The target is a Cupin 2 conserved barrel domain-containing protein from Roseobacteraceae.

Target sequence: MALNLIELLTAPDGQPFLDSSDVEFRSSNNDLMGKMARMSEPTSCRHMVFIELPAGFQSTTRVPDCDQIAVVLSGRLRIVATEGAVRSVQAGEVFRLPRAETSSHTLEVVGQETVTIMVVQA

Starting antibody Fv, numbered sequentially along each chain: VH: QVQLVQSGAEVKKPGASVKVSCKVSGYNLDIYSVHWVRQAPGKGLEWMGGFSHSDDEIIYAQKFQGRVTMTEDTSTDTAYMELSSLRSEDTAVYYCATLELFLFFPIGFDPWGQGTLVTVSS VL: QSVVTQPPSVSAAPGQKVTISCSGSSSNVRNNPVSWYQQLPGTAPKLLIYDTNQRPSGIPDRFSGSKSGTSATLGITGLQTGDEADYYCGTWDSRRRVWVFGGGTKLTVL

Structure prediction before any mutation:
Amino acid sequence: MALNLIELLTAPDGQPFLDSSDVEFRSSNNDLMGKMARMSEPTSCRHMVFIELPAGFQSTTRVPDCDQIAVVLSGRLRIVATEGAVRSVQAGEVFRLPRAETSSHTLEVVGQETVTIMVVQA
Amino acid sequence: QVQLVQSGAEVKKPGASVKVSCKVSGYNLDIYSVHWVRQAPGKGLEWMGGFSHSDDEIIYAQKFQGRVTMTEDTSTDTAYMELSSLRSEDTAVYYCATLELFLFFPIGFDPWGQGTLVTVSS
Amino acid sequence: QSVVTQPPSVSAAPGQKVTISCSGSSSNVRNNPVSWYQQLPGTAPKLLIYDTNQRPSGIPDRFSGSKSGTSATLGITGLQTGDEADYYCGTWDSRRRVWVFGGGTKLTVL
């Protein structure tokens, strides 16, 4: 079962787009119970925050000043990149907004429920 | 409610140093959000420095680099700004203010301290 | 010479509308939240608008903020004599990795 990572990426022509890929897991020899655990490459991070976004929330357009990785814990969020590139992100899904001038985006709450997210600054 | 209370007015001679304190009350873990802003008589607001969310360290405006030191004492929830080699043009009201972050973006300063007048005269 | 510029002054009659501009660049006004501050004579600055277009509790809705490209705008409707103050915009500059304030705008209510 693959974990999907949604990313705001830059095409070779410089245009931003939203795409998704599977997180790569590798086997580990650190299984103390004789079963092989699997893990991704470690990612350094500095800070994390939990955020509640109310129904109707819409951020202003912004570009991250650092890499951000976020997990939607409840509710549904929409990432809107330039030129109408849009991706809905639901509870349990993970998205990444890299530090790049092409990472211009807004975040919107979908529906009438509060969205809770964990945001990690990498 | 977060409240910022600054030390009292000071009169200094050219070449001296001044150390202004800013006591944070309310939520005591937010001392690292304190920045310093000064305003010379009849002039605009001039940012001096504070903790950078993108660099994860205290940064200073280039104009003050080498003359200013900003420190925090978490045991007393007090931030300090020390400016050395004072000149007459350093006469100003010095403010501490809390920079709020949302999704790791700096969204504005609130609250502000009451200000500390530093007068540099011979 | 300010990284972010504002008109030095604006004026209008009571009851009228005024706008104050905050002109910057992609590394500041376009890519980062803009905030606005009111400074009444002899007082500390007071947050008026945060995150480009949000009002703190206690700020009346006749104050508004917006942004288009590299320019942000503070709007004030229903001007009152008590609105006579200096107004500053501020934002983060990602290229310089510093906070910047505009030079300030003196609002006169005539």
């Amino acid at each position: 079962m693959a974990l999907n990572l949604i990313e705001l990426l830059t095409a070779p022509d410089g245009q931003p787009f939203l795409d998704s890929s599977d997180v790569e897991f590798r086997s580990s020899n650190n299984d103390l119970m004789g079963k092989m655990a699997r893990m991704s490459e470690p990612t350094s991070c500095r800070h994390m925050v939990f955020i509640e976004l109310p129904a109707g929330f819409q951020s202003t357009t912004r570009v991250p000043d650092c890499d951000q990785i976020a997990v939607v814990l409840s509710g549904r969020l929409r990432i809107v990149a330039t030129e109408g590139a849009v991706r809905s992100v639901q509870a349990g899904e993970v998205f990444r907004l890299p530090r790049a001038e092409t990472s211009s985006h807004t975040l919107e709450v979908v529906g009438q429920e509060t969205v809770t997210i964990m945001v990690v600054q990498a | 409610q977060v409240q910022l209370v600054q030390s009292g007015a000071e009169v200094k001679k050219p070449g001296a140093s001044v150390k202004v304190s800013c006591k944070v009350s309310g939520y005591n873990l937010d001392i690292y959000s304190v920045h310093w802003v000064r305003q010379a008589p009849g002039k605009g607001l001039e940012w001096m420095g504070g903790f950078s969310h993108s660099d994860d360290e205290i940064i200073y405006a280039q104009k003050f680099q080498g003359r200013v030191t900003m420190t925090e004492d978490t045991s007393t929830d007090t931030a300090y700004m020390e400016l050395s080699s004072l000149r007459s043009e350093d006469t100003a009201v010095y403010y501490c203010a809390t920079l709020e972050l949302f999704l790791f973006f700096p969204i504005g300063f609130d609250p502000w301290g009451q200000g500390t007048l530093v007068t540099v005269s011979s | 010479q300010s990284v972010v510029t504002q008109p030095p002054s604006v004026s209008a009659a009571p009851g009228q509308k005024v706008t104050i501009s905050c002109s910057g660049s992609s590394s500041n006004v376009r890519n980062n939240p803009v905030s606005w501050y009111q400074q009444l004579p002899g007082t500390a600055p007071k947050l008026l608008i945060y995150d480009t277009n949000q009002r703190p509790s206690g700020i009346p809705d006749r104050f508004s903020g917006s942004k288009s490209g590299t320019s942000a705008t503070l709007g004030i409707t229903g001007l009152q004599t008590g609105d006579e103050a200096d107004y500053y915009c501020g934002t983060w500059d990602s290229r310089r990795r510093v906070w910047v304030f505009g030079g300030g705008t003196k609002l006169t209510v005539l």

All structures and outcomes here are computed predictions, untested by experiment.

## Mutant 1

Light-chain R97→G removes a CDR-L3 arginine lying near the similarly charged target R99. The substitution is computed to be strongly unfavorable, and the starting design remains the parent. No reliable binding pose emerges, so contacts cannot explain the loss; glycine may make the loop too flexible.

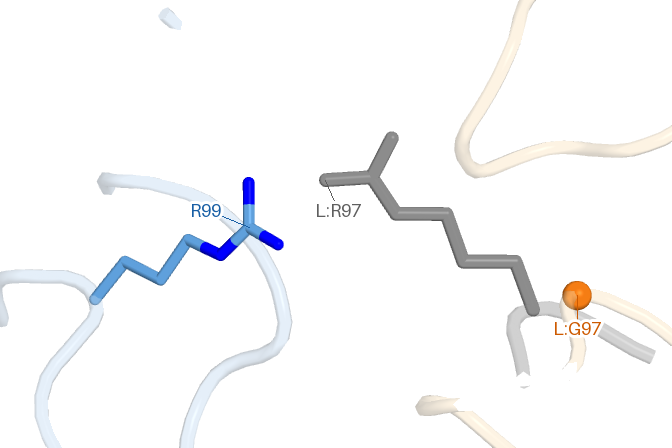
Light-chain R97→G near target R99, with the old side chain gray, the new residue orange and the target blue. Each close-up shows one of several predicted models, with close polar atoms joined by dashes; the text follows the consensus of the predictions, so the two can differ.

## Mutant 2

Heavy-chain F102→L is combined with light-chain P33→Q/R97→K. F102, in CDR-H3, rests on target I51, L53 and F57, while P33 grazes target R62 and R97 neighbors target R99. The modelled interaction gets much weaker. The antibody cannot be placed confidently, and no single substitution can be blamed.

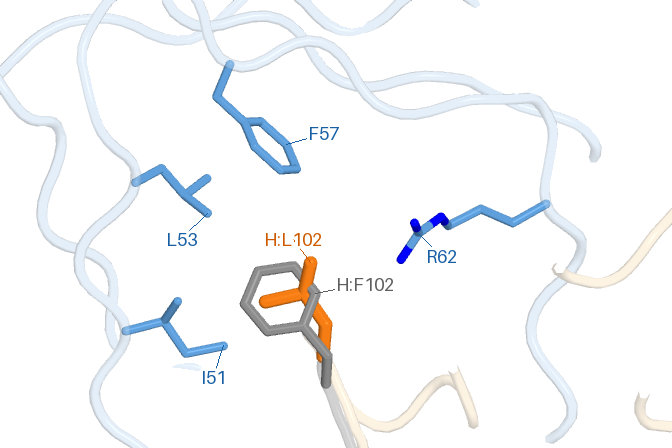
Heavy-chain F102→L with target I51, L53, F57 and R62.

## Mutant 3

Heavy-chain F105→L accompanies light-chain W92→R/S94→I. F105, in CDR-H3, lies against target R62, V63 and P64, and both CDR-L3 residues hydrogen-bond to target D65. The combination is predicted to be helpful and becomes the parent.

Heavy-chain L105 touches target R62, P64 and D65. Light-chain R92 forms a salt bridge with D65 despite nearby target R99, and I94 contacts both, with a backbone hydrogen bond to R99. Light-chain N31 gains a hydrogen bond to target S104, and light-chain R95 a salt bridge to target E101. Better charge pairing may contribute, although the substitutions are not separated here.

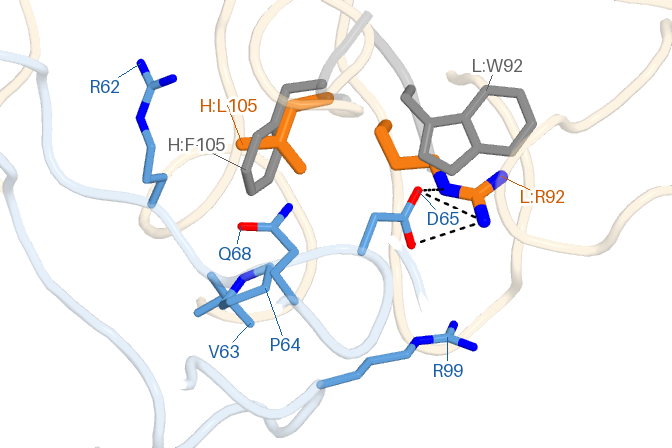
Heavy-chain F105→L and light-chain W92→R with target R62, V63, P64, D65 and R99.

## Mutant 4

Heavy-chain S54→N alters a CDR-H2 serine that hydrogen-bonds to target D65 and shares a backbone hydrogen bond with target R46. The modelled interaction gets stronger, and this mutant becomes the parent. Asparagine keeps those bonds, adds one to target Q121 and touches target C66. Its longer polar side chain probably outweighs losses elsewhere, including the backbone hydrogen bond between heavy-chain L103 and target Q68.

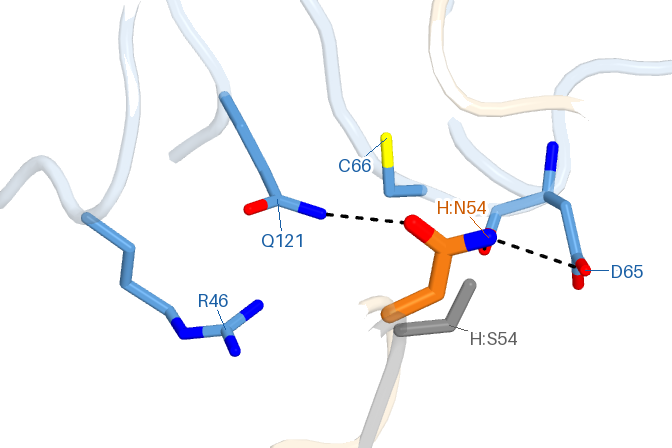
Heavy-chain S54→N with target R46, D65, C66 and Q121.

## Mutant 5

Heavy-chain F104→W enlarges a CDR-H3 ring seated against target H47, V49, C66, V119 and Q121. This is predicted to be very harmful. No dependable pose remains, suggesting that the site cannot accommodate the bulkier indole.

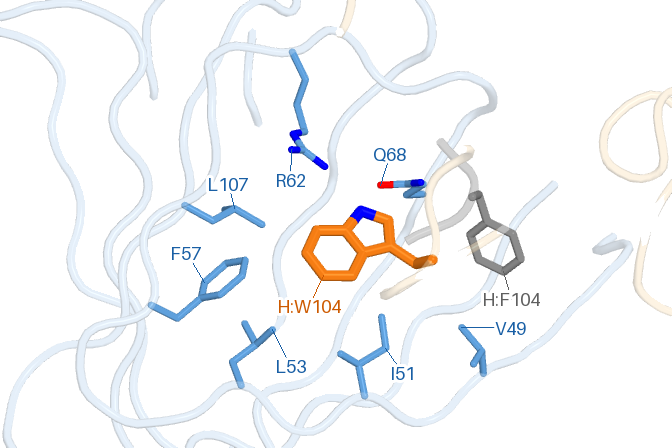
Heavy-chain F104→W with target V49, I51, L53, F57, R62, Q68 and L107.

## Mutant 6

Heavy-chain F102→I joins light-chain R30→Y/I94→L. In the parent, F102 covers target I51, L53 and F57, R30 brushes target T61, and I94 contacts target V63, D65 and E101. The set is computed to be highly unfavorable. Heavy-chain I102 makes no consistent contact, light-chain L94 retains only V63, and light-chain Y30 skims target T61 and S104. Lost hydrophobic packing is a plausible cause, though each substitution's share is unknown.

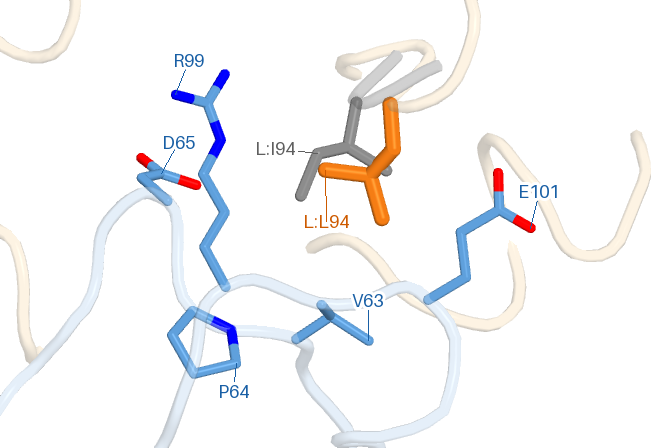
Light-chain I94→L with target V63, P64, D65, R99 and E101.

## Mutant 7

Heavy-chain D55→N neutralizes a CDR-H2 aspartate that forms a salt bridge with target R99 in the parent. The modelled interaction becomes far weaker. N55 only grazes target R46, and several other contacts shift. Because the two side chains are similar in size, the missing charge is the likely cause.

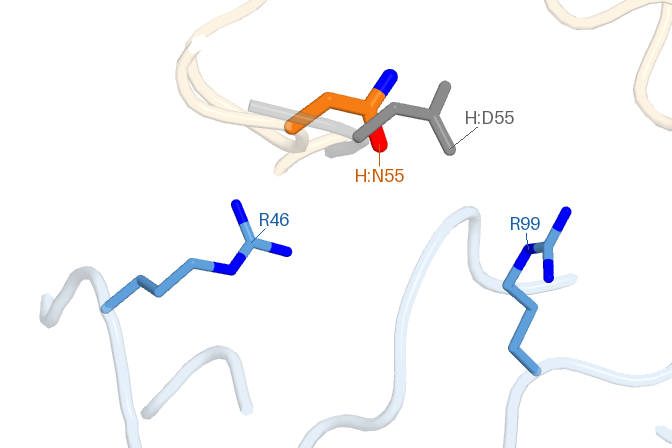
Heavy-chain D55→N with target R46 and R99.

## Mutant 8

Light-chain R30→W/N31→F/D51→G spans CDR-L1 and CDR-L2. R30 lightly touches target T61, N31 pairs backbone to backbone with target V63 and hydrogen-bonds to target S104, and D51 forms a salt bridge with target R62. Together the substitutions are predicted to be severely harmful. The complex has no trustworthy pose, perhaps because polar anchors are removed as bulky rings are added.

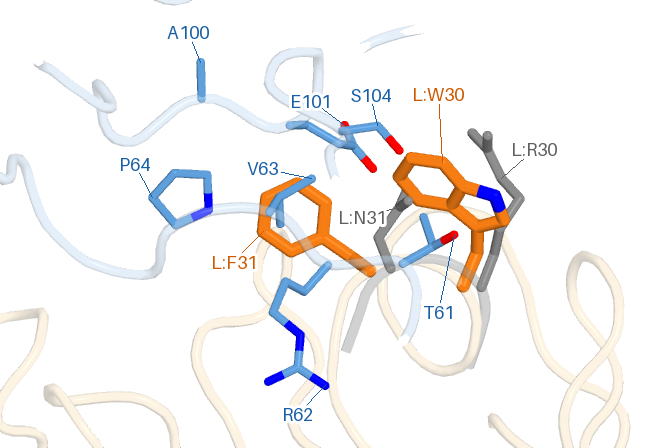
Light-chain R30→W/N31→F laid onto the parent's pose, with target T61, R62, V63 and S104.

## Mutant 9

Light-chain R92→Y replaces the arginine that pairs with target D65 and sits near target R99. The substitution is computed to be unfavorable. Tyrosine touches D65 and hydrogen-bonds to it, but a neutral partner apparently serves this carboxylate less well than a positive one.

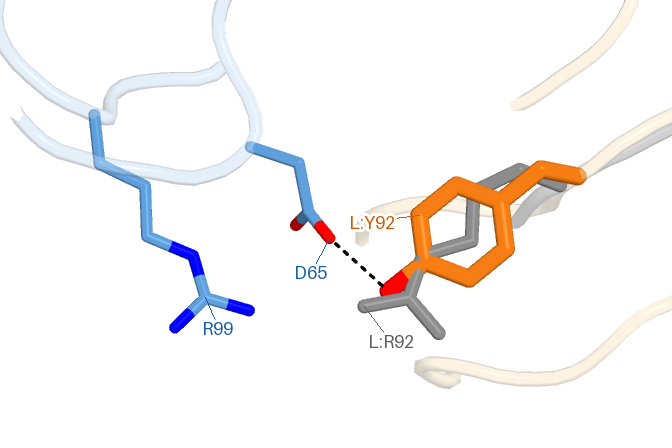
Light-chain R92→Y with target D65 and R99.

## Mutant 10

Light-chain R92→L exchanges the same salt-bridge partner of target D65 for an aliphatic residue. The modelled interaction gets weaker. Leucine leans on D65 without a polar bond. Taken with the tyrosine result, this suggests that the salt bridge is worth more than any repulsion from target R99 costs.

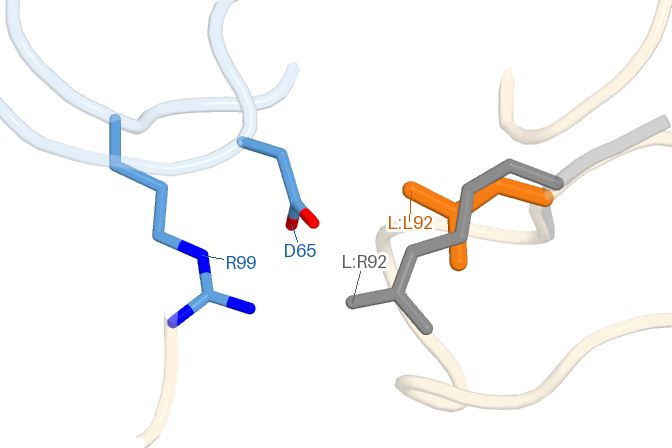
Light-chain R92→L with target D65 and R99.

## Mutant 11

Light-chain T52→Y changes a CDR-L2 threonine that both touches and hydrogen-bonds to target T60. The effect is computed to be strongly unfavorable. Tyrosine keeps the contact but not the bond, and light-chain K67 loses its hydrogen bond to the backbone of target T61. The large ring probably fits this loop less well than a short polar side chain.

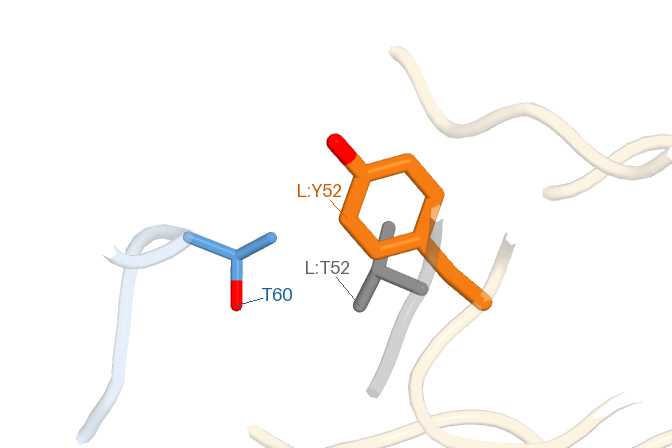
Light-chain T52→Y with target T60.

## Mutant 12

Heavy-chain H53→Q/F104→L/L105→F alters CDR-H2 and CDR-H3. H53 has a backbone hydrogen bond with target R46, F104 occupies the site around target V49 and V119, and L105 meets target R62, P64 and D65. The mutant is predicted to be very harmful. It yields no credible pose; leucine may underfill the F104 site, but the other substitutions could also be responsible.

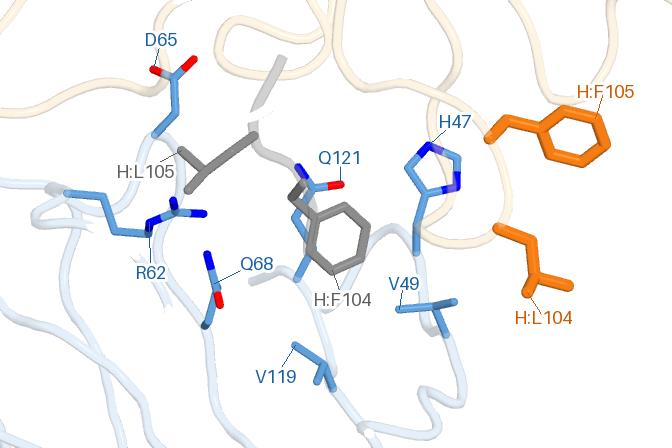
Heavy-chain F104→L/L105→F laid onto the parent's pose, with target H47, V49, R62, D65, V119 and Q121.

## Mutant 13

Heavy-chain N54→H/P106→Y is paired with light-chain R92→H. All the original residues meet target D65: N54 by a hydrogen bond, P106 marginally and R92 by a salt bridge. N54 also bonds to target R46 and Q121. The modelled interaction weakens sharply. Placement of the antibody becomes uncertain, possibly because the new rings jointly crowd the polar network around D65.

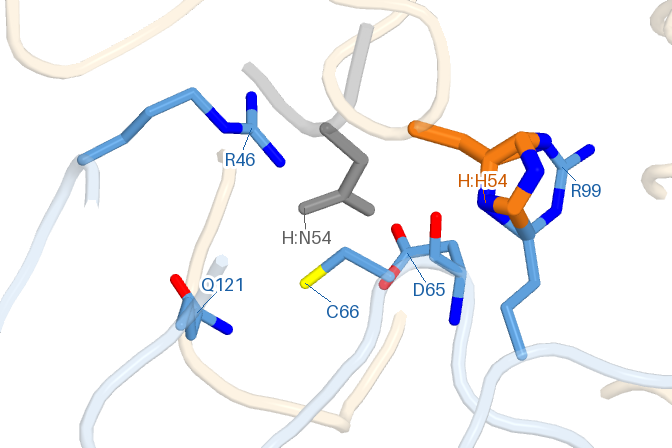
Heavy-chain N54→H with target R46, D65, C66, R99 and Q121.

## Mutant 14

Heavy-chain F102→W enlarges the ring lying on target I51, L53 and F57. This is computed to be highly unfavorable. Tryptophan touches the same residues, and although light-chain I94 leaves target V63, heavy-chain L103 and F104 gain contacts. These changes do not explain so large a loss.

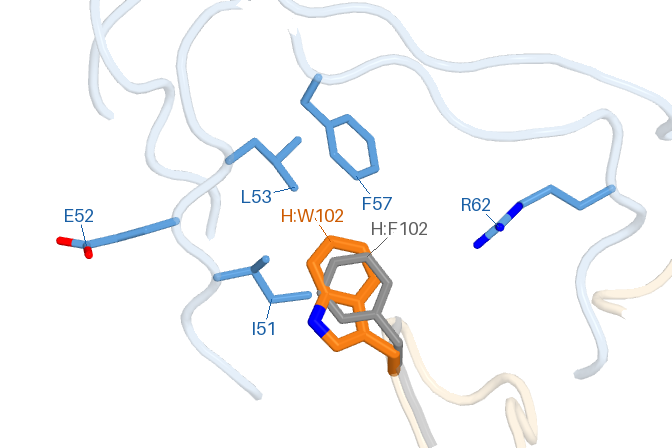
Heavy-chain F102→W with target I51, E52, L53, F57 and R62.

## Mutant 15

Heavy-chain L105→S shortens the side chain that lies against target R62, P64 and D65. The substitution is predicted to be helpful and is carried forward. Serine touches only R62. Light-chain D51 gains a hydrogen bond to target T60 and light-chain I94 a backbone hydrogen bond to target R99, while light-chain K67 loses its bond to target T61. A small polar residue may let the light chain settle better against these charged loops.

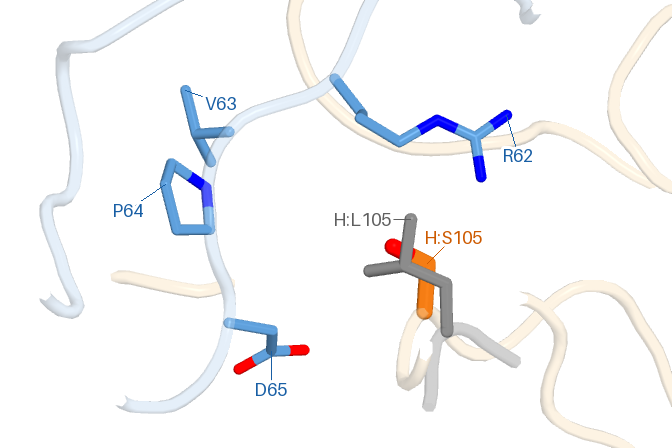
Heavy-chain L105→S with target R62, V63, P64 and D65.

## Best design and target preferences

Mutant 15 is the best design, carrying heavy-chain S54→N/F105→S and light-chain W92→R/S94→I relative to the start. Its modelled interaction is much stronger than the starting design's, and its interface is predicted with moderate confidence.

Final sequence: VH: QVQLVQSGAEVKKPGASVKVSCKVSGYNLDIYSVHWVRQAPGKGLEWMGGFSHNDDEIIYAQKFQGRVTMTEDTSTDTAYMELSSLRSEDTAVYYCATLELFLFSPIGFDPWGQGTLVTVSS VL: QSVVTQPPSVSAAPGQKVTISCSGSSSNVRNNPVSWYQQLPGTAPKLLIYDTNQRPSGIPDRFSGSKSGTSATLGITGLQTGDEADYYCGTRDIRRRVWVFGGGTKLTVL

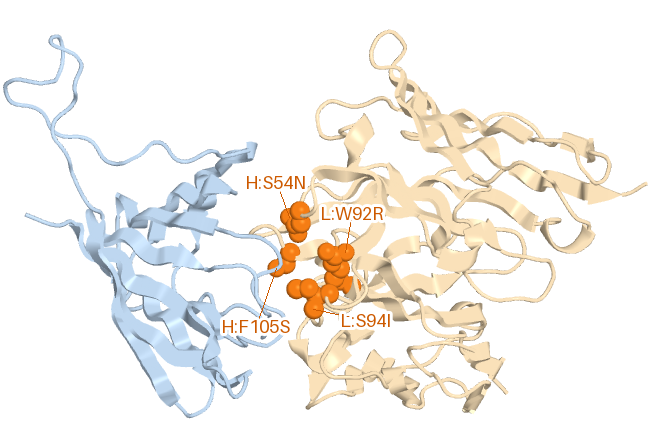
The final complex, with the target pale blue, the antibody pale orange and side chains that differ from the start as orange spheres.

On the target's hydrophobic surface, the predictions favor phenylalanine at heavy-chain 102, against target I51 and F57, and at heavy-chain 104, against target V49 and V119. Around target D65 they favor asparagine at heavy-chain 54 and a positive arginine at light-chain 92. Isoleucine at light-chain 94 appears to fit alongside, although it is never tested alone. Along the target loops, they favor a small side chain at heavy-chain 105, a negative charge at heavy-chain 55 and a short polar residue at light-chain 52. Light-chain N31 and D51 supply polar contacts that are probably worth keeping.

The predictions argue against tryptophan at heavy-chain 102 or 104, tyrosine at light-chain 52, glycine at light-chain 97, and neutralizing heavy-chain D55 or light-chain R92. Aliphatic replacements for the two phenylalanines are also disfavored, though only on the evidence of combined substitutions.